Biochemist: Which surface of the target, small ribosomal subunit protein bS16, does this nanobody cover? Both chains are numbered sequentially, without antibody numbering.

Target: MLKIRLRRVGAKNQPSYRVVVADARSPRDGRFVETIGHYNPRTDPPTVVIRPERAIYWLGQGAQPTKTAKRLLERTGILDMFQQVKAGASLEEVLAAAKEAEAKRLAEEAAAAEEVEEEAAPVPPEELPIAELGLSPRVVKALEEAELATAGDLLNLLAKGDAELLAVPGFGGKALEEVKEALRQRGLIEG

Starting binder: QVQLVESGGGSVQAGGSLRLSCAASGSIPFIPTMGWFRQAPGKEREGVAALLLVYDSAYYADSVKGRFTVSLDNAKNTVYLQMNSLKPEDTALYYCAARLTQFRSESLRRLFSYWGQGTQVTVSA

Co-folded model of the target and the binder:
Amino acid sequence: MLKIRLRRVGAKNQPSYRVVVADARSPRDGRFVETIGHYNPRTDPPTVVIRPERAIYWLGQGAQPTKTAKRLLERTGILDMFQQVKAGASLEEVLAAAKEAEAKRLAEEAAAAEEVEEEAAPVPPEELPIAELGLSPRVVKALEEAELATAGDLLNLLAKGDAELLAVPGFGGKALEEVKEALRQRGLIEG
Amino acid sequence: QVQLVESGGGSVQAGGSLRLSCAASGSIPFIPTMGWFRQAPGKEREGVAALLLVYDSAYYADSVKGRFTVSLDNAKNTVYLQMNSLKPEDTALYYCAARLTQFRSESLRRLFSYWGQGTQVTVSA
Repeated sequence: MLKIRLRRVGAKNQPSYRVVVADARSPRDGRFVETIGHYNPRTDPPTVVIRPERAIYWLGQGAQPTKTAKRLLERTGILDMFQQVKAGASLEEVLAAAKEAEAKRLAEEAAAAEEVEEEAAPVPPEELPIAELGLSPRVVKALEEAELATAGDLLNLLAKGDAELLAVPGFGGKALEEVKEALRQRGLIEG
Repeated sequence: QVQLVESGGGSVQAGGSLRLSCAASGSIPFIPTMGWFRQAPGKEREGVAALLLVYDSAYYADSVKGRFTVSLDNAKNTVYLQMNSLKPEDTALYYCAARLTQFRSESLRRLFSYWGQGTQVTVSA
């Protein structure tokens, strides 16, 4: 059985992910069939690149996305494109419409810059939800189960020292470094 | 995280050619779209060309089709805009920009998150 899942890559202390198609029995860092995209949660906004034609092909071959991969496919609109193909639309037509829509967005981008200068301020950094920090799902889950909901909650604990976070069940030194790097990348703590 | 620096602008006579460069910090293959925009004096900024990396294709505005070519050099992390058969109407400040995410957004302002400072192209009659 084939899966669409995330494979961790990147430099030490700078995790990013490939979106891959792999056999369900393969190790997470082992052999894979194809790389179809990339996810870097550390950029603002997060980097999300998934090749629609390749994703749709593998979904049509019965590849099952993991929970996290499915969310990426949903948020990019690729899963909607796949549903159109399943409903009888040709893949070529769906891809052509998506390319045209992207070109239209490029034309609109310049005009929109003048229209949105009075938009509301972004969420204050301390109120940023933990899920928006680009942390791994396992780390997010552990933090949510410990009732840590925002970047501010993390900053408060770090101000008391690393031991408070290390006490969180399922949260070890690697997870601590992941959190620190996410906060550092956003300018919330110093390096 | 991504910084963009344009270069290659200058003055040229009509019919001439220029090649603009956009050097990016970070990996360009991990960015879904790299775009070129321009703003002429007294006009609104407009999209000129783009690499649609997830589709392995390029887009060109009608005004530049057949004259401009956009390309990527992965080894140098650099996107190029080759401009041939230049016309006075092509005179503008040219920007490169990067869209990092394929996520849908309600705000159009967030389509391109990183912008260069621009490079001037001036085409004399």

Structural biologist: It covers an exposed strand, the preceding loop and neighbouring helices rich in charged residues. No binder here has been made or tested; structures and outcomes alike are computed.

Biochemist: Should Ile28Leu+Pro32Val bind worse than the starting design?

Structural biologist: No, it is predicted to bind better, so both mutations carry forward. Binder position 28 makes no steady contact either way, and Val32 rests on target Val49 as proline does. Binder Phe112 gains a backbone hydrogen bond to target Glu109, so the benefit may be indirect.

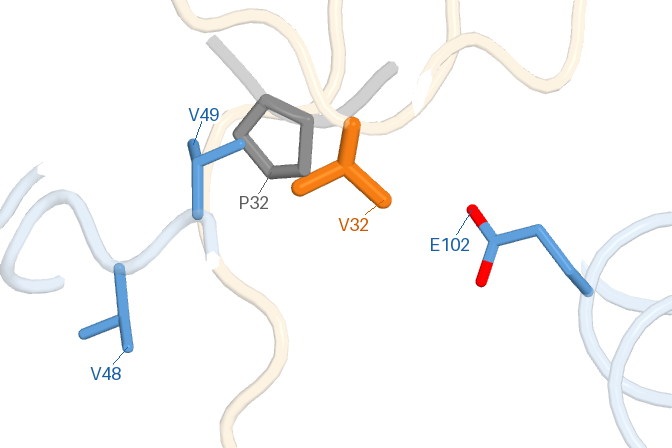
Pro32Val near target Val48, Val49 and Glu102, with the old side chain gray, the new orange and the target blue. These views use one predicted model apiece and draw its polar contacts as dashes; the text goes by what most predictions agree on, which may be fewer bonds.

Biochemist: What do you expect from Phe30Met+Val54Trp+Gln102Tyr against the best design so far?

Structural biologist: Much weaker predicted binding, with no reliable placement. Binder Gln102 normally hydrogen-bonds to the backbone of target Val48 and Ile50. Tyrosine may not fit there, but the other mutations could also be responsible.

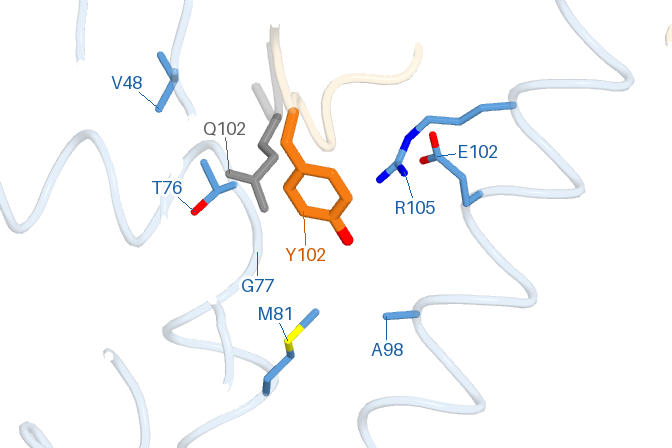
Gln102Tyr with target Val48, Thr76 and Met81.

Biochemist: What's the verdict on Phe30Ile+Phe103Tyr+Arg104Tyr?

Structural biologist: Unfavourable, with weaker modelled binding. Ile30 preserves its position's contacts, but Tyr103 loses packing against target Pro46, Leu72 and Thr76. Tyr104 gives up both the salt bridge to target Asp80 and the backbone bond to Arg75.

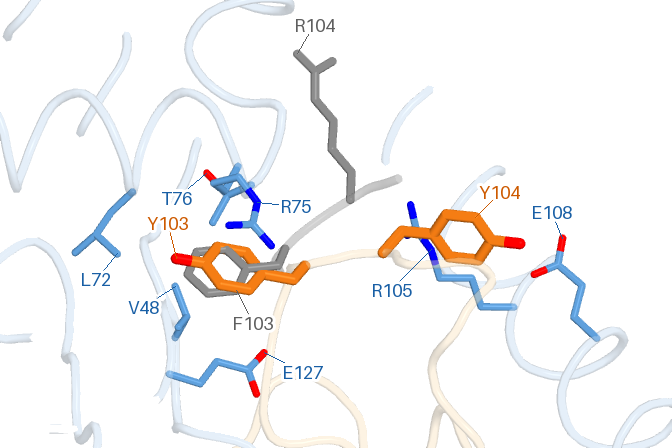
Phe103Tyr+Arg104Tyr with target Val48, Arg75 and Arg105.

Biochemist: Does Thr33Arg+Leu52Gln+Arg110Ala at least match the best design so far?

Structural biologist: No, it is predicted to fall short. Arg33 replaces a hydrogen bond to target Glu102 with salt bridges to Glu102 and Glu109, but approaches the target's positive Arg105. The binder shifts and its framework Phe37 loses its packing, which may outweigh the new bridges.

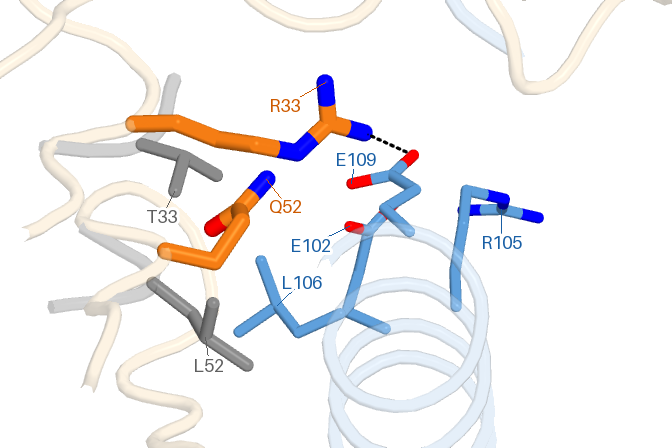
Thr33Arg+Leu52Gln near target Glu102, Arg105 and Glu109, with the old binder overlaid on the new pose.

Biochemist: Does Tyr59Pro+Leu100Pro improve complementarity?

Structural biologist: No, computed binding worsens greatly. Pro59 loses tyrosine's contact with target Leu106. Pro100 retains the backbone bond to target Val48, but binder Thr33 loses its bond to target Glu102. Either rigid proline could distort the binder's backbone.

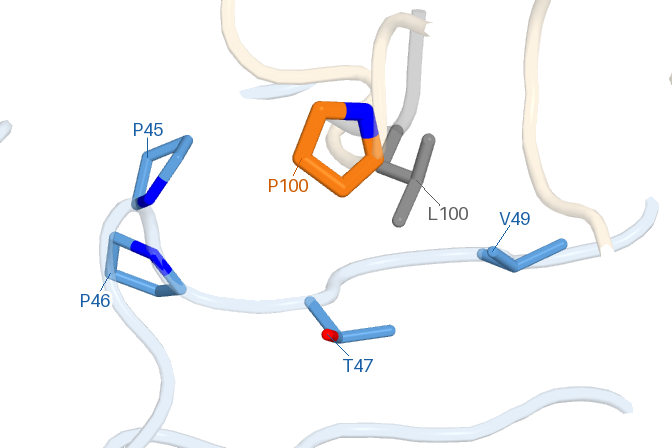
Leu100Pro with target Pro45, Thr47 and Val49.

Biochemist: Should Gln102Val+Arg109Gln bind worse than the best design so far?

Structural biologist: Yes, it is predicted to be worse. Val102 leaves the target strand for Pro45, and binder Thr101 takes over backbone pairing with target Val48, suggesting a slipped loop. Neutral Gln109 also forfeits salt bridges to target Asp44 and Glu119.

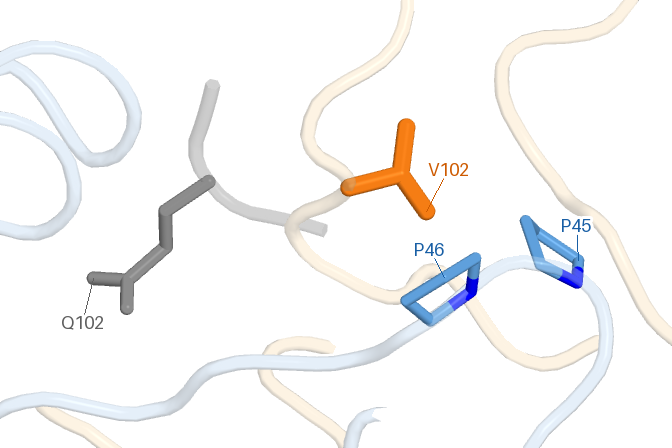
Gln102Val near target Pro45 and Pro46, with the old binder overlaid on the new pose.

Biochemist: What is the expectation for Ile31Leu+Gln102Val?

Structural biologist: Severely impaired binding in the prediction. Leu31 gains packing on target Val49 and Arg51. Val102 keeps the backbone bond to target Val48, but loses glutamine's packing and its bond to Ile50, probably because valine is short and nonpolar.

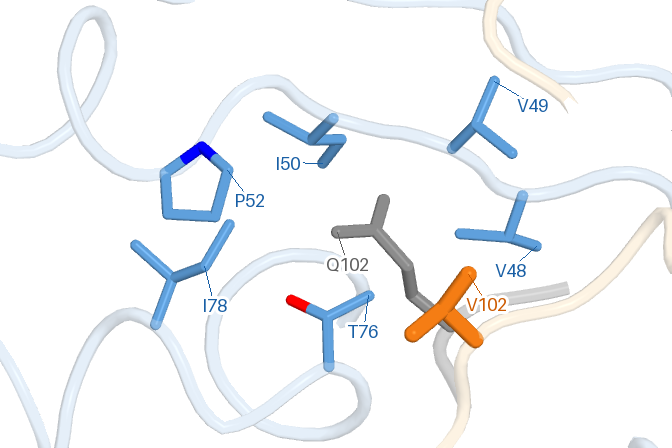
Gln102Val with target Val48, Ile50 and Thr76.

Biochemist: And the verdict on Ile31Val+Thr33Ser+Phe103Ile?

Structural biologist: Neutral: predicted binding is about the same, and the mutant is not kept. Val31 still only grazes target Val49, Ser33 loses the bond to target Glu102, and Ile103 retains just target Val48 and Arg75. The ring at binder position 103 appears dispensable.

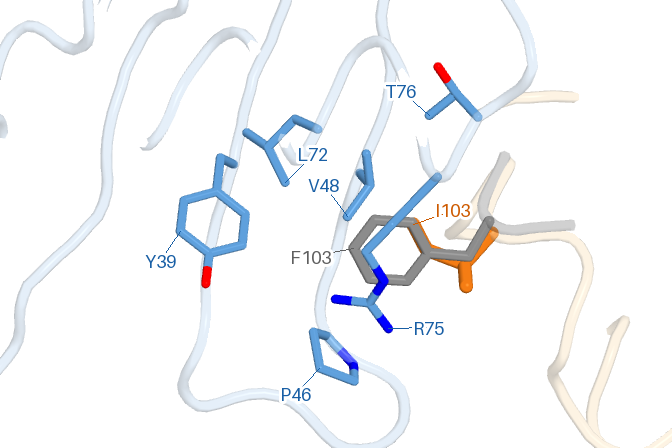
Phe103Ile with target Val48, Leu72 and Arg75.

Biochemist: I need something as good as the best design so far. Does Ala50Asn+Arg104Lys clear that bar?

Structural biologist: No, its computed binding is weaker. Asn50 touches target Leu106 as alanine does. Lys104 keeps the backbone bond to target Arg75 but loses the bridge to Asp80, so positive charge alone may not replace arginine's reach and forked tip.

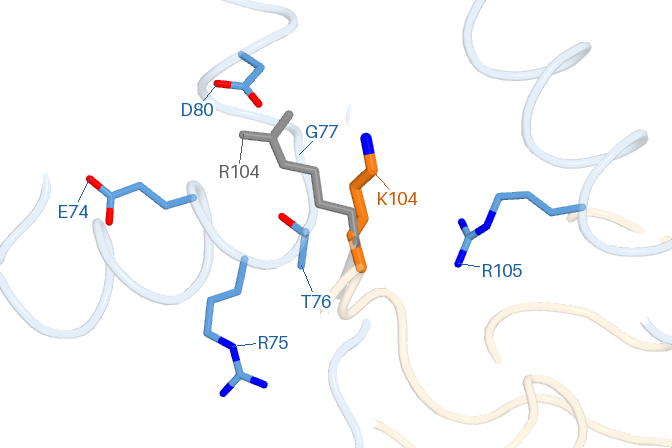
Arg104Lys with target Arg75, Thr76 and Asp80.

Biochemist: Does Val54Trp+Arg104Leu make a better fit?

Structural biologist: No, modelled binding is far worse. Bulky Trp54 meets target Val49 and Arg51 instead of Pro52, and binder Asp56 loses its salt bridge to that arginine. Uncharged Leu104 cannot bridge to target Asp80 either.

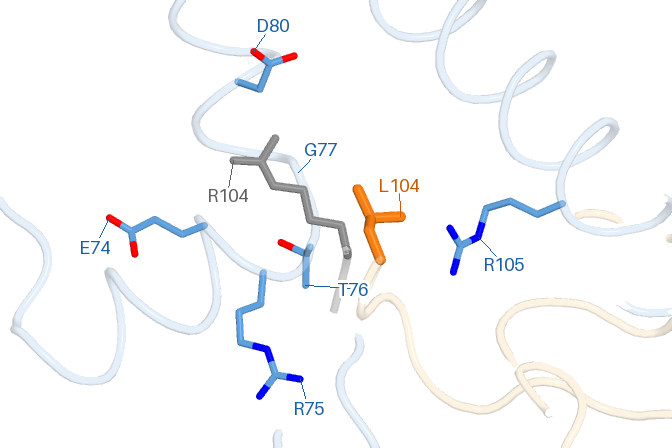
Arg104Leu with target Thr76, Asp80 and Arg105.

Biochemist: Should Ile31Trp+Gln102Trp+Phe112Tyr weaken binding?

Structural biologist: Yes, drastically in the prediction, and no trustworthy complex emerges. Tryptophan might overcrowd binder Gln102's site between target Val49, Ile50 and Thr76, though there are no new contacts to confirm that.

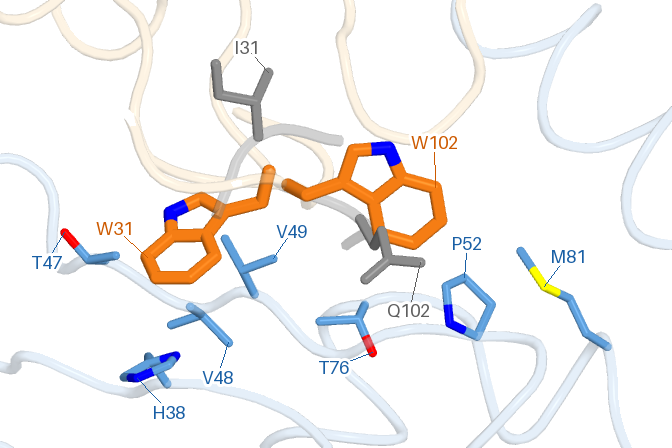
Ile31Trp+Gln102Trp with target Val48, Val49 and Thr76.

Biochemist: How should Phe30Asn+Leu111Arg compare with the best design so far?

Structural biologist: Binding is expected to improve, and both mutations carry forward. Asn30 loses target Val49 but adds a hydrogen bond to His38. Arg111 only brushes the target helix, losing leucine's packing and backbone bond, while binder Arg104 gains a bond to the backbone of target Glu74. The new bonds may explain the gain, but neither mutation is isolated.

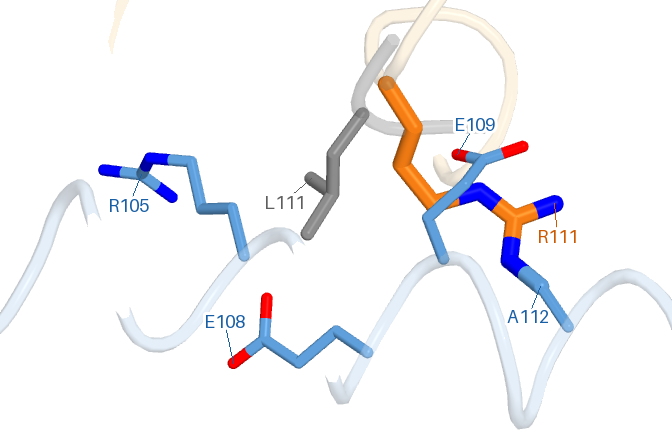
Leu111Arg with target Glu108, Glu109 and Ala112.

Biochemist: What's the verdict on Tyr55Ser+Ser57Ile+Leu100Asn?

Structural biologist: Very unfavourable for predicted binding, with no dependable pose. Binder Tyr55 normally lies against target Pro52, Ala98 and Lys99, a patch serine is probably too small to cover. The cause remains uncertain.

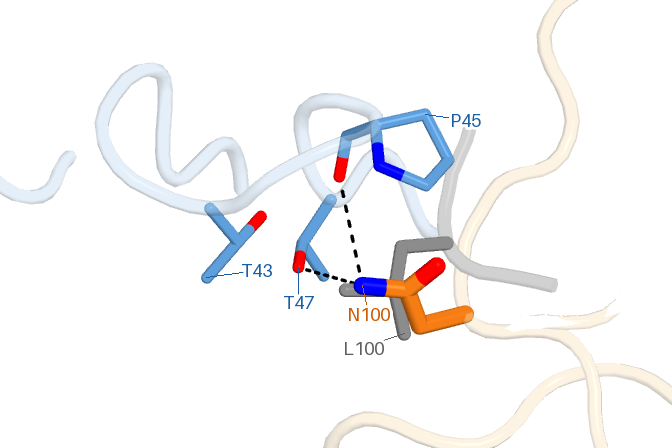
Leu100Asn with target Thr43, Pro45 and Thr47.

Biochemist: Is Thr33Trp+Tyr59Phe at least as good as the best design so far?

Structural biologist: No, it is predicted to fall far short. Trp33 still hydrogen-bonds to target Glu102, and Phe59 keeps tyrosine's contacts. Yet the binder shifts, perhaps to accommodate tryptophan, and its Val32 and Ala50 lose target Val49 and Leu106, respectively.

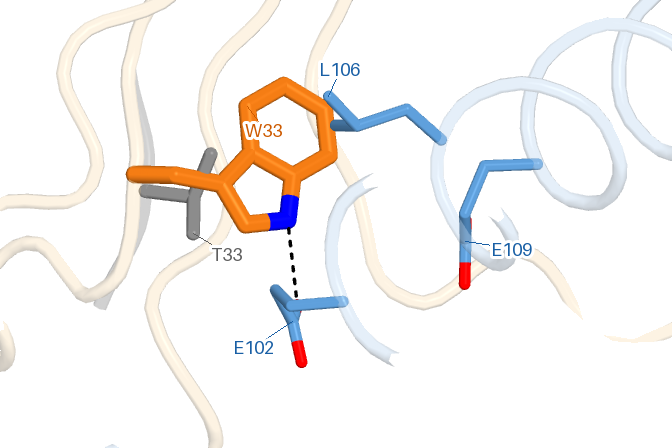
Thr33Trp with target Glu102, Leu106 and Glu109.

Biochemist: Does Leu100Tyr+Phe103Ala+Phe112Leu improve complementarity?

Structural biologist: No, computed binding worsens sharply. Tyr100 loses the backbone bond to target Val48, Ala103 scarcely reaches target Val48 and Arg75, and Leu112 leaves the target helix for Pro45. The pose shifts, plausibly because several anchors loosen together.

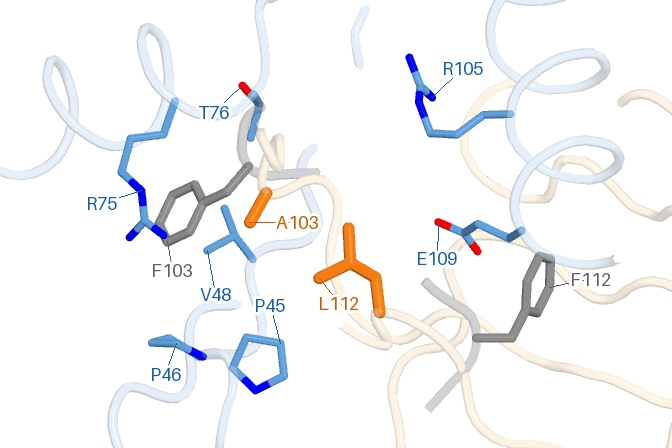
Phe103Ala+Phe112Leu with target Pro45, Val48, Arg75 and Glu109.

Biochemist: Should Leu100Val+Phe103Asp+Arg111Leu bind worse?

Structural biologist: No, it is predicted to bind better, and all three are kept. Val100 retains its backbone bond and adds packing on target Pro45. Asp103 loses target Pro46 and Leu72 but gains a salt bridge to Arg75. Restored Leu111 regains target Arg105, Glu108 and the backbone bond to Glu109. Any of these could contribute.

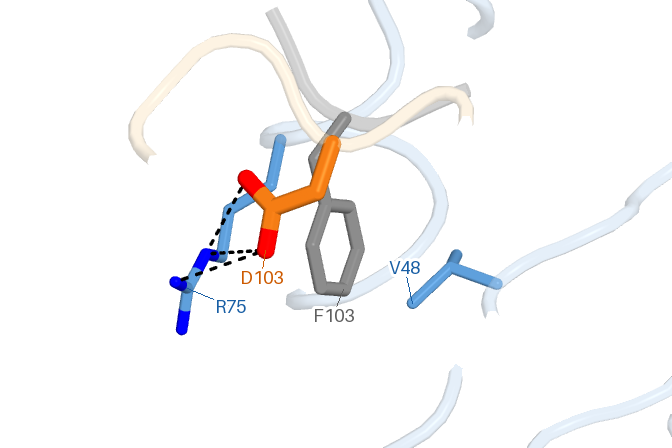
Phe103Asp near target Val48 and Arg75, with the old binder overlaid on the new pose.

Biochemist: What do you expect from Thr33Asp+Thr101Leu?

Structural biologist: Greatly impaired predicted binding, without a credible pose. Asp33 would put a negative charge beside target Glu102, threonine's hydrogen-bond partner, and Leu101 might crowd target Pro45. Both explanations are inferences.

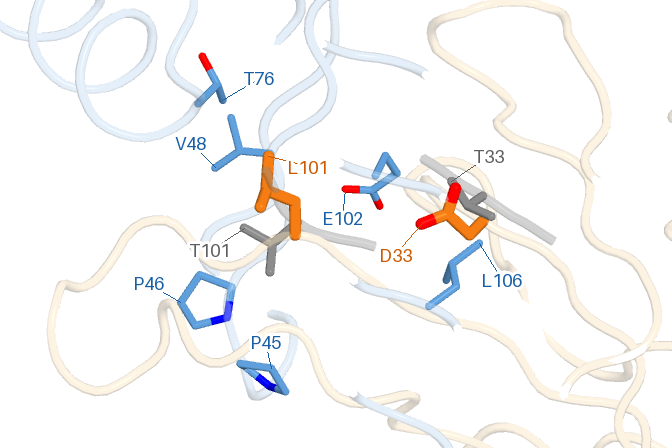
Thr33Asp+Thr101Leu with target Pro45, Pro46 and Glu102.

Biochemist: Which design is best overall?

Structural biologist: Ile28Leu+Phe30Asn+Pro32Val+Leu100Val+Phe103Asp, which has a confidently modelled interface and is predicted to bind far better than the start.

Its sequence: QVQLVESGGGSVQAGGSLRLSCAASGSLPNIVTMGWFRQAPGKEREGVAALLLVYDSAYYADSVKGRFTVSLDNAKNTVYLQMNSLKPEDTALYYCAARVTQDRSESLRRLFSYWGQGTQVTVSA

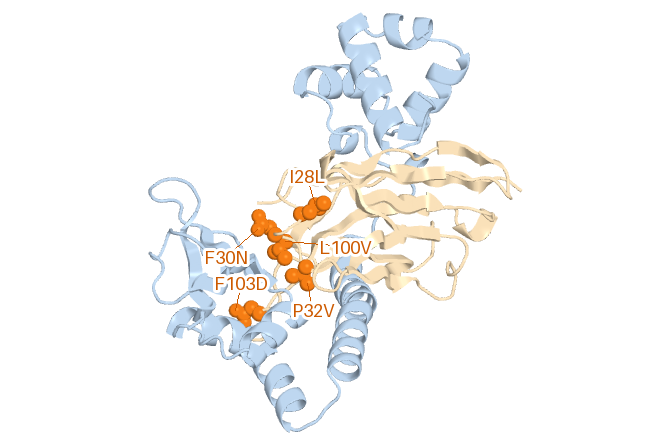
The final complex, with the target pale blue, the binder pale orange and side chains that differ from the start as orange spheres.

Biochemist: So what does this target want from a binder?

Structural biologist: The predictions favour a CDR3 loop whose backbone pairs with target Val48 through positions 100 and 102. They prefer an aliphatic residue at 100, glutamine at 102 to reach target Ile50, and arginine at 104 for target Asp80. Binder position 103 need not be aromatic, since aspartate can pair with target Arg75.

Along the target helix from Ala98 to Glu109, they favour packing by binder Phe37, Tyr55, Tyr59, Leu111 and Phe112, with a small, neutral, polar side chain at 33. They disfavour bulk or charge at binder position 33, tryptophan at 54, prolines at 59 and 100, and replacing Gln102 or Arg104, although each of those warnings comes from mutants carrying several changes.